Reshaping a nanobody interface on yeast TUM1

Our target was TUM1, a sulfurtransferase from Saccharomyces cerevisiae. The site was a patch of helices and loops, mixing aromatic and aliphatic side chains with charges of both signs.

Here is the target sequence: MPLFDLISPKAFVKLVASEKVHRIVPVDATWYLPSWKLDNKVDFLTKPRIPNSIFFDIDAISDKKSPYPHMFPTKKVFDDAMSNLGVQKDDILVVYDRVGNFSSPRCAWTLGVMGHPKVYLLNNFNQYREFKYPLDSSKVAAFSPYPKSHYESSESFQDKEIVDYEEMFQLVKSGELAKKFNAFDARSLGRFEGTEPEPRSDIPSGHIPGTQPLPYGSLLDPETKTYPEAGEAIHATLEKALKDFHCTLDPSKPTICSCGTGVSGVIIKTALELAGVPNVRLYDGSWTEWVLKSGPEWIAENRD

And here is the starting nanobody: QVQLQESGGGLVQPGGSLRLSCAASGFTFSTYWMYWVRQAPEKGLEWVSTIASMGSETYYKDSVKGRFTVSRDNAKNTLYLQMNSLKPEDAAQYYCAAGPEEFWMGAMYRGQGTQVTVSS

Co-folded model of the target and the binder:
């Protein structure tokens, strides 16, 4: 069973019209890079949203004890956040973001890993707006229209979905990452090669030894930011990206995805899973944790 | 004093070619992703092409793939758009924009544009 399903804007609107038993809760999971100088909380409160939306704050709903950004939340942090947003276990969650399949895959994945039974990823809000489907343009003062609930996650699939630093380091040190895994980095090629700077000035560019560059933009429609939905189109998109970036994908090997801080890595993880690639995990700490914990002798540059 | 100055627009017949240039100054050109966007009369802005800061990735709107080629010369702080096989629907004001990785709507700087007219 996938942790979440893709849903088109047209299919979503049909779902809203036909579902009579379970509450449908759209989830605005917008996250912007600091350098974009946009405010996701202000945007949720003041700009049009899908009616009845809640706001899932990826920055806030993270492991509070970690020094690294966007680390997977603890059970307590997650359950408290979902309770405060008024989410119930039988709610149908439909996740979107204002960029276009940028941060919403991370949110949909987080919900699924924490065992929420029914999660959709909207493909996507830009198309929803382009098709002129209903929006709520009211200004609001709260991040949820629902009363506080008592949410308690009962399952976690973290062990099957997440690679931590210790496992990643041993795979690199032993040479097994390169030999026995498909390992992909969702960051831009320039950041991967060490020729373009990281957004944080204290973080050098380069890549984890044994990873291959698979920039996340190559797996989405560059205009609409949508995933391909037809089987032939899914496979064609993946095959073209692998060819363009000189990557190999051996279907008999497990797969690990990474990025800068664990958000955009889920974009490519989702695309790989849609294409039928099994056993795909995320290195949650990604490049930022790797560099800060491992040091410069464990940084690769240029494609070797 | 950031400046983006587009040039190279003009009048062409259908099937013709134009090469647009965008001269950049006042910022570190090589650290920005660059975009071409266009606007036809009484229409909104429409994304056309993207190029990564070091030129390693390029992306195109489906309707221009195979006809348009984006490039940059970081030594000259210049962005280019080679437009071949022009169609009437390509007629628009063309703007270059500088912004963050993969998000043209978050562009921090945009030029004044150059007009492309295609008439039979």
């Amino acid at each position: 069973m996938p942790l979440f399903d893709l849903i088109s804007p047209k299919a979503f609107v049909k779902l809203v019209a036909s579902e009579k038993v379970h509450r449908i809760v759209p989830v605005d999971a917008t996250w912007y890079l600091p350098s974009w100088k946009l405010d996701n909380k202000v945007d949720f409160l003041t700009k049009p949203r899908i009616p009845n939306s809640i706001f899932f704050d990826i920055d806030a709903i993270s492991d509070k004890k970690s020094p690294y950004p966007h680390m997977f939340p603890t059970k307590k942090v997650f359950d408290d956040a979902m309770s405060n947003l008024g989410v119930q276990k039988d709610d149908i969650l439909v996740v979107y973001d204002r960029v276009g399949n940028f941060s919403s895959p991370r949110c949909a994945w987080t919900l699924g890993v924490m065992g929420h039974p029914k999660v959709y990823l909207l493909n996507n809000f830009n198309q929803y707006r382009e098709f002129k489907y209903p929006l709520d343009s009211s200004k609001v003062a709260a991040f949820s229209p629902y009363p506080k609930s008592h949410y308690e996650s009962s399952e976690s699939f973290q062990d099957k979905e997440i690679v931590d630093y210790e496992e990643m380091f041993q795979l690199v040190k032993s040479g097994e990452l390169a030999k026995k895994f498909n390992a992909f980095d969702a960051r831009s090629l320039g950041r991967f090669e060490g020729t373009e700077p990281e957004p944080r000035s204290d973080i050098p560019s380069g890549h984890i030894p044994g990873t291959q560059p698979l920039p996340y933009g190559s797996l989405l429609d560059p205009e609409t930011k949508t995933y391909p939905e037809a089987g032939e189109a899914i496979h064609a998109t993946l095959e073209k990206a692998l060819k363009d970036f000189h990557c190999t994908l051996d279907p008999s090997k497990p797969t690990i995805c990474s990025c800068g801080t664990g958000v955009s890595g889920v974009i490519i993880k989702t695309a790989l899973e849609l294409a039928g690639v099994p056993n795909v995990r995320l290195y949650d700490g990604s490049w930022t944790e790797w560099v800060l914990k491992s040091g410069p002798e464990w940084i690769a540059e240029n494609r070797d | 004093q950031v400046q983006l100055q587009e040039s190279g627009g003009g009048l062409v017949q259908p099937g013709g070619s134009l090469r647009l240039s965008c001269a950049a100054s006042g910022f570190t050109f090589s650290t920005y992703w660059m975009y071409w966007v266009r606007q036809a009369p009484e229409k909104g802005l429409e994304w056309v092409s993207t190029i990564a800061s070091m030129g390693s990735e390029t992306y195109y709107k489906d309707s221009v793939k195979g006809r348009f080629t984006v490039s940059r010369d970081n030594a000259k702080n210049t962005l280019y758009l080679q437009m071949n096989s022009l169609k009437p629907e390509d007629a628009a004001q063309y703007y270059c924009a500088a912004g963050p990785e993969e998000f043209w709507m978050g562009a921090m700087y945009r030029g004044q544009g150059t007009q492309v007219t295609v008439s039979s």

All structures and outcomes here came from computation, with no affinity measured. Residues are numbered sequentially along each chain, without an antibody scheme.

At the start, the binder's CDR2 lay against target L189 and E196, its CDR3 reached target W36, V99, R191 and K225, and its framework met target P222 and E223. Each round mutated the best binder so far, which I'll call the reference, and was judged against it.

Round one paired S53H in CDR2 with F103S in CDR3. The serine had hydrogen-bonded to target E196, and the phenylalanine had rested against target W36, L38 and V99. The pair was predicted to be very harmful, leaving no reliable binding pose. Taking a ring off that greasy patch was a plausible cause, though the histidine may have contributed.

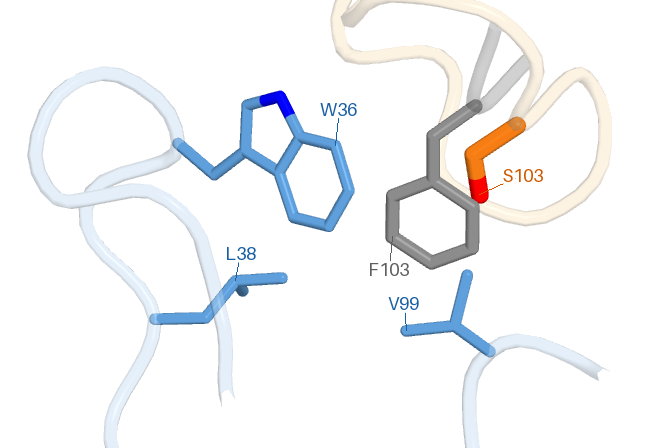
F103S beside target W36, L38 and V99, with the old side chain in gray, the new one in orange and target residues in blue. These views use one predicted model apiece and draw its polar contacts as dashes; only those that persist from model to model count as bonds in the text.

Round two tried S53N alone, again replacing the partner of target E196. This was predicted to be harmless, and the reference stayed. Asparagine kept the hydrogen bond, suggesting that either small polar side chain could serve.

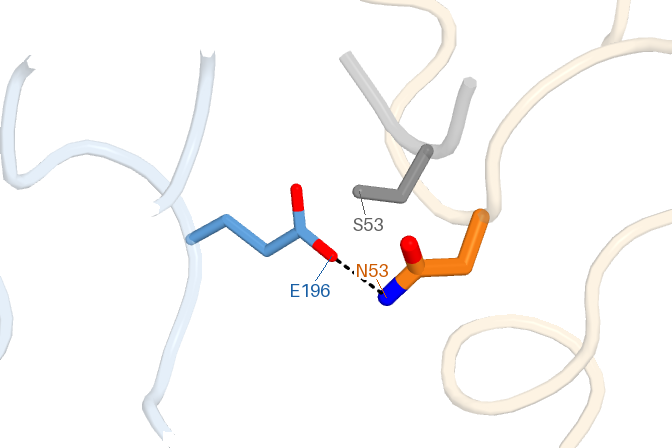
S53N beside target E196.

In round three, P100Q and E101V changed a CDR3 proline that touched target W36 and a glutamate that formed a salt bridge with target R191. They were predicted to be severely harmful. The binder could no longer be placed with confidence, perhaps through losing the proline's stiffness, the charge pair, or both.

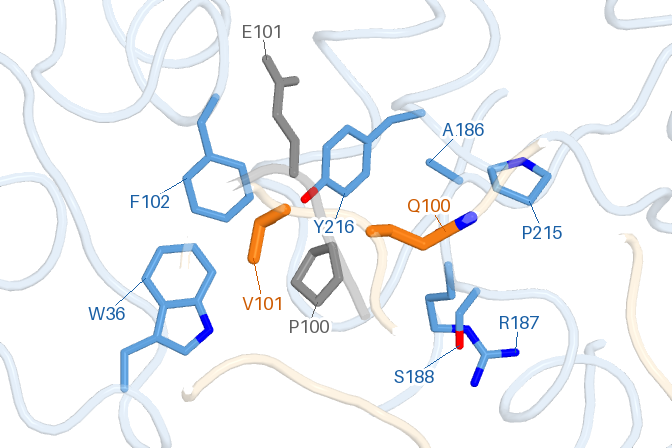
P100Q and E101V, with the old binder overlaid on the new pose, near target W36, F102, R187 and Y216.

Round four made two conservative mutations, E102D and F103Y. The glutamate had touched target Y216 and held target K225 by a salt bridge and a backbone hydrogen bond; the phenylalanine had covered target W36, L38 and V99. Predicted to be helpful, the pair became the reference. Aspartate kept only the salt bridge and tyrosine kept the same neighbours, so the contacts did not explain the gain.

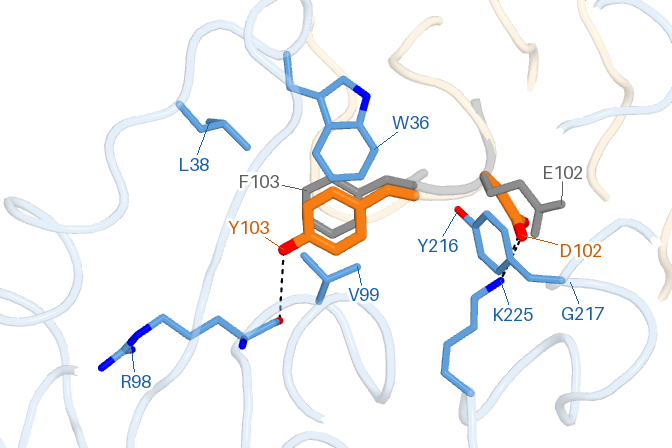
E102D and F103Y among target W36, L38, V99, Y216 and K225.

Round five introduced G106M at a CDR3 glycine with no lasting target contact. The mutation was predicted to be very harmful, and no dependable pose emerged. Adding a side chain to glycine can crowd a loop or restrict its backbone, but the cause here was unclear.

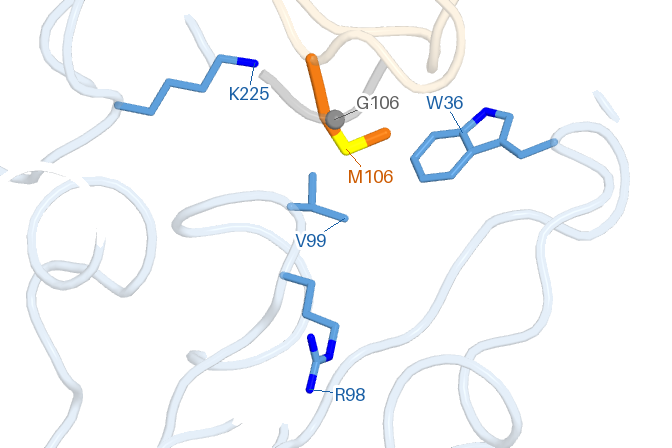
G106M, with the old binder overlaid on the new pose, near target W36, R98, V99 and K225.

Round six combined Y103F and W104F. The tyrosine had lain on target W36, L38 and V99, while the tryptophan had no consistent partner. Together they were predicted to be strongly harmful, with the binder's placement uncertain. Phenylalanine at 103 had been workable in the starting design, so the tryptophan may have mattered for loop shape, although it was not tested alone.

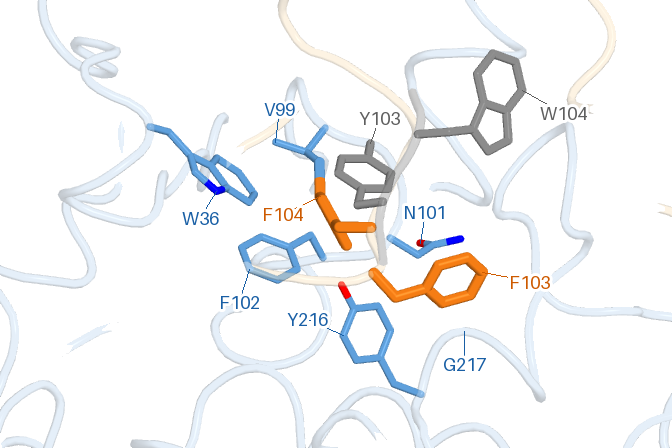
Y103F and W104F, with the old binder overlaid on the new pose, near target W36, V99, F102 and Y216.

Round seven put G106L at the glycine that still lacked a partner. It was predicted to be helpful and was carried forward. Leucine settled against target W36 and V99. Binder Y103 left target W36 and L38 and hydrogen-bonded to the backbone of target G100, while binder D102 gained contact with target Y216 and a backbone hydrogen bond to target K225. Leucine probably covered hydrophobic surface that glycine could not reach, though that did not explain methionine's different fate.

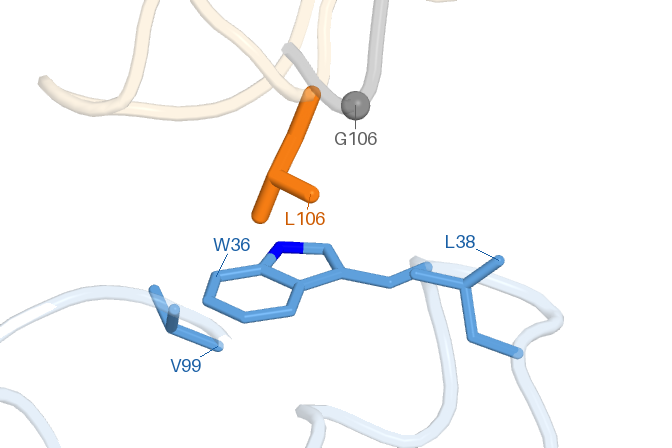
G106L beside target W36, L38 and V99.

Round eight brought Y59L and M105H. The CDR2 tyrosine had leaned on target G217 and P222, and the CDR3 methionine had only grazed target V99, N126, E223 and K225. The combination was predicted to be harmful. Histidine found a hydrogen bond to the backbone of target V99, but leucine made no lasting contact, and binder D102 lost target Y216. The new bond apparently did not repay the lost packing.

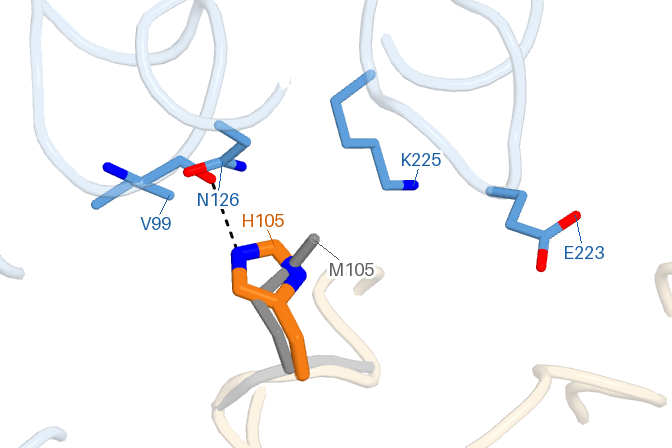
M105H among target V99, N126, E223 and K225.

In round nine, D102W and L106M replaced the aspartate at target Y216 and K225 and the leucine at target W36 and V99. This pair was predicted to be helpful, giving a new reference. Tryptophan spread across target P215, Y216 and G217 and kept the backbone hydrogen bond to target K225, so broad packing may have outweighed the lost salt bridge. Methionine met target Y32 and V99. Recall that it had fared badly alongside binder D102, so its fit seemed to depend on the rest of the loop.

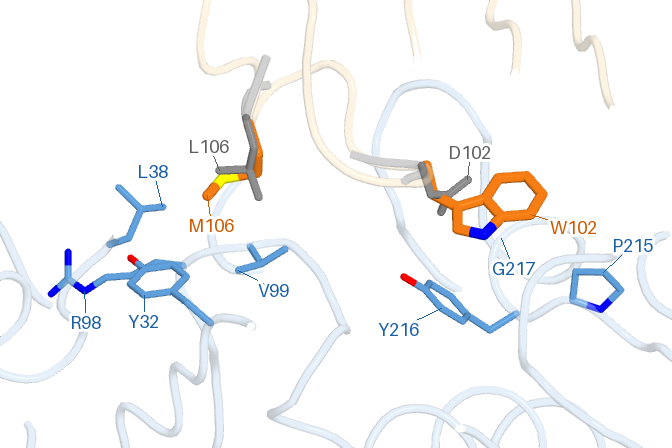
D102W and L106M among target Y32, V99, P215, Y216 and G217.

Round ten tested S53E with Y103V. By then the serine only brushed target E196, while the tyrosine nestled among target V99, G100, F102, Y216 and K225, bonding to the G100 backbone. The result was predicted to be very harmful. Glutamate put a negative charge beside target E196, and valine reached only target W36 and V99. Repulsion and the missing ring could each have contributed.

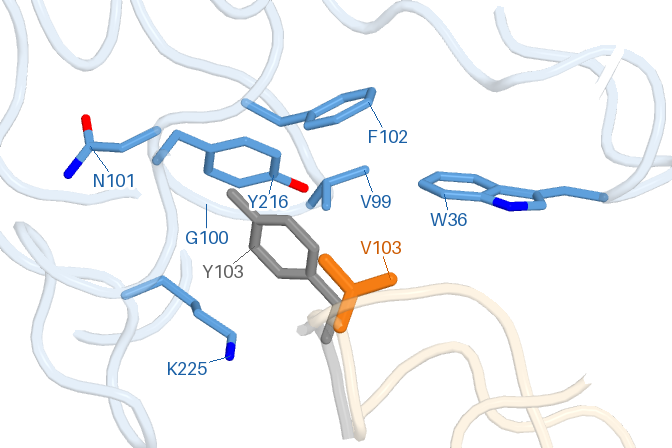
Y103V among target W36, V99, G100, F102, Y216 and K225.

Round eleven exchanged two methionines through M105L and M106Y. The first had touched target K225, the second target Y32 and V99. These mutations were predicted to be harmful. Leucine only skimmed target N126 and E223, whereas tyrosine contacted target Y32, W36, L38, R98 and V99 and bonded to the R98 backbone. Extra contacts were evidently no guarantee: perhaps the ring fitted awkwardly, or the packing lost at 105 mattered more.

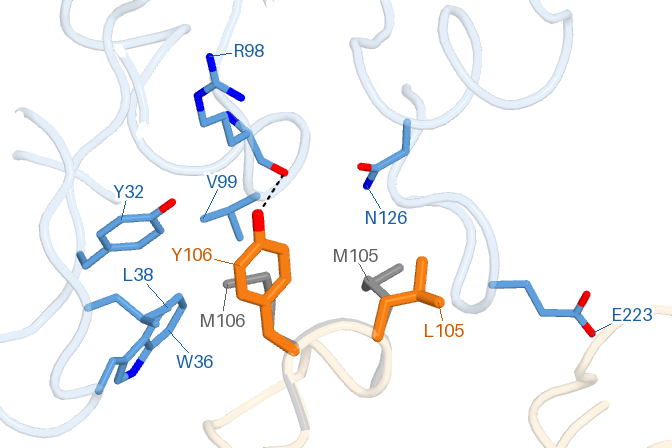
M105L and M106Y among target Y32, W36, R98, V99, N126 and E223.

Round twelve joined E57S to W104H. The glutamate had lain against target S188 and L189, bonding to the backbone of target L189 and G190. The tryptophan had touched target E223 and bonded to the backbone there and at target P222. The changes were predicted to be harmless, and the reference stood. Serine had no stable contact and histidine kept only the packing on target E223. Binder S53 regained its bond to target E196 and binder M106 reached target W36, which may have compensated.

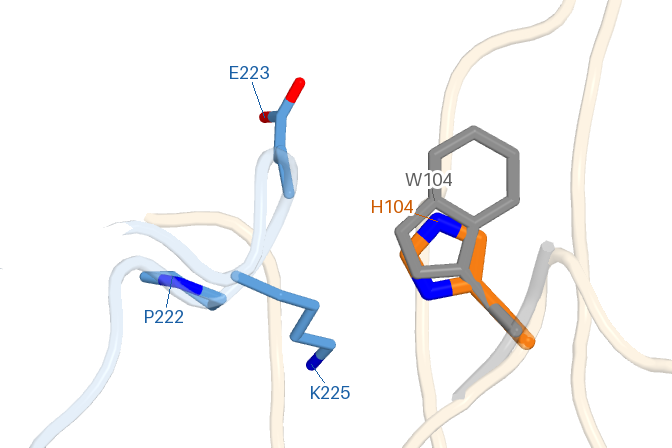
W104H beside target P222, E223 and K225.

Round thirteen made M54T and M108E. The first methionine had met target E196 through packing and a backbone hydrogen bond; the second had touched target W36. The pair was predicted to be harmless, without displacing the reference. Threonine still touched and bonded to target E196. Glutamate found no partner, but binder M106 picked up target W36, possibly covering the gap.

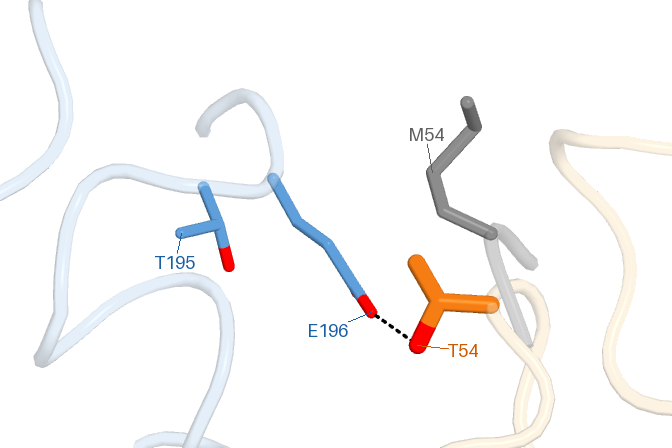
M54T beside target T195 and E196.

Round fourteen combined E101T and M108L, replacing the salt-bridge partner of target R191 and the methionine on target W36. They were predicted to be severely harmful, and no trustworthy pose remained. Since position 108 had tolerated glutamate, losing the salt bridge was the likelier cause, though E101 was never mutated alone.

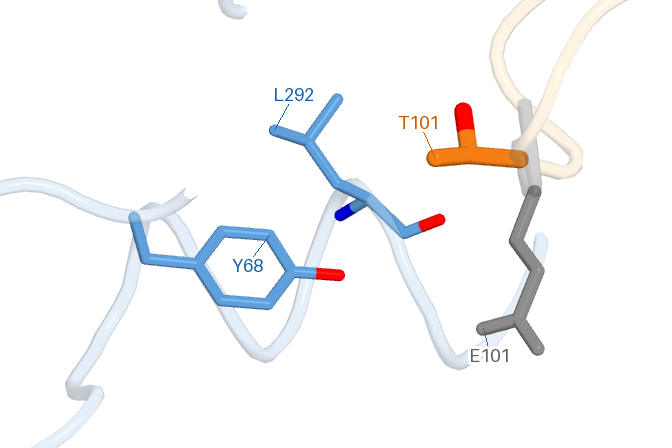
E101T, with the old binder overlaid on the new pose, near target Y68 and L292.

The best design overall was therefore the reference from round nine. It differed from the start by E102W, F103Y and G106M, and its confidently modelled interface was predicted to be far better.

Here is its sequence: QVQLQESGGGLVQPGGSLRLSCAASGFTFSTYWMYWVRQAPEKGLEWVSTIASMGSETYYKDSVKGRFTVSRDNAKNTLYLQMNSLKPEDAAQYYCAAGPEWYWMMAMYRGQGTQVTVSS

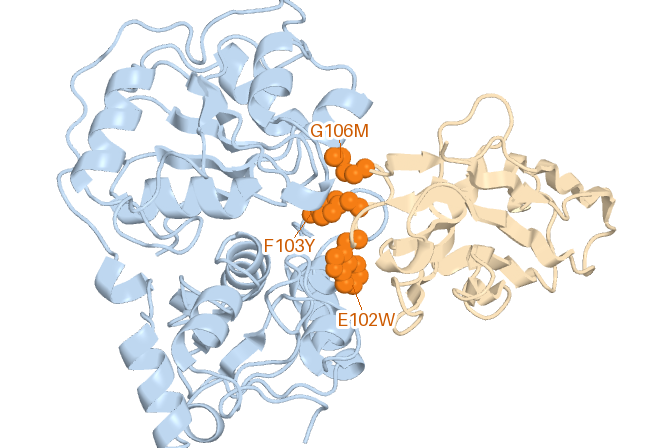
The final complex, with the target in pale blue, the binder in pale orange and side chains that differ from the start as orange spheres.

So what did TUM1 want from a binder? The predictions favored an interface carried by CDR3: a broad aromatic at 102 over target P215 to G217, a tyrosine at 103 reaching the backbone of target G100, and an aliphatic side chain at 106 against target V99, leucine or methionine depending on the surrounding loop. They also favored keeping binder P100 on target W36 and an acid at 101 facing target R191, though most of this evidence came from paired mutations.

Binder positions 53, 54, 57, 104 and 108 each accepted a polar substitute. The changes to avoid, as far as pairs could show, were an acid at 53 beside target E196, a small residue at 103, an uncharged residue at 101, phenylalanine at 104, and giving up the packing of binder Y59 or M105 for new contacts elsewhere.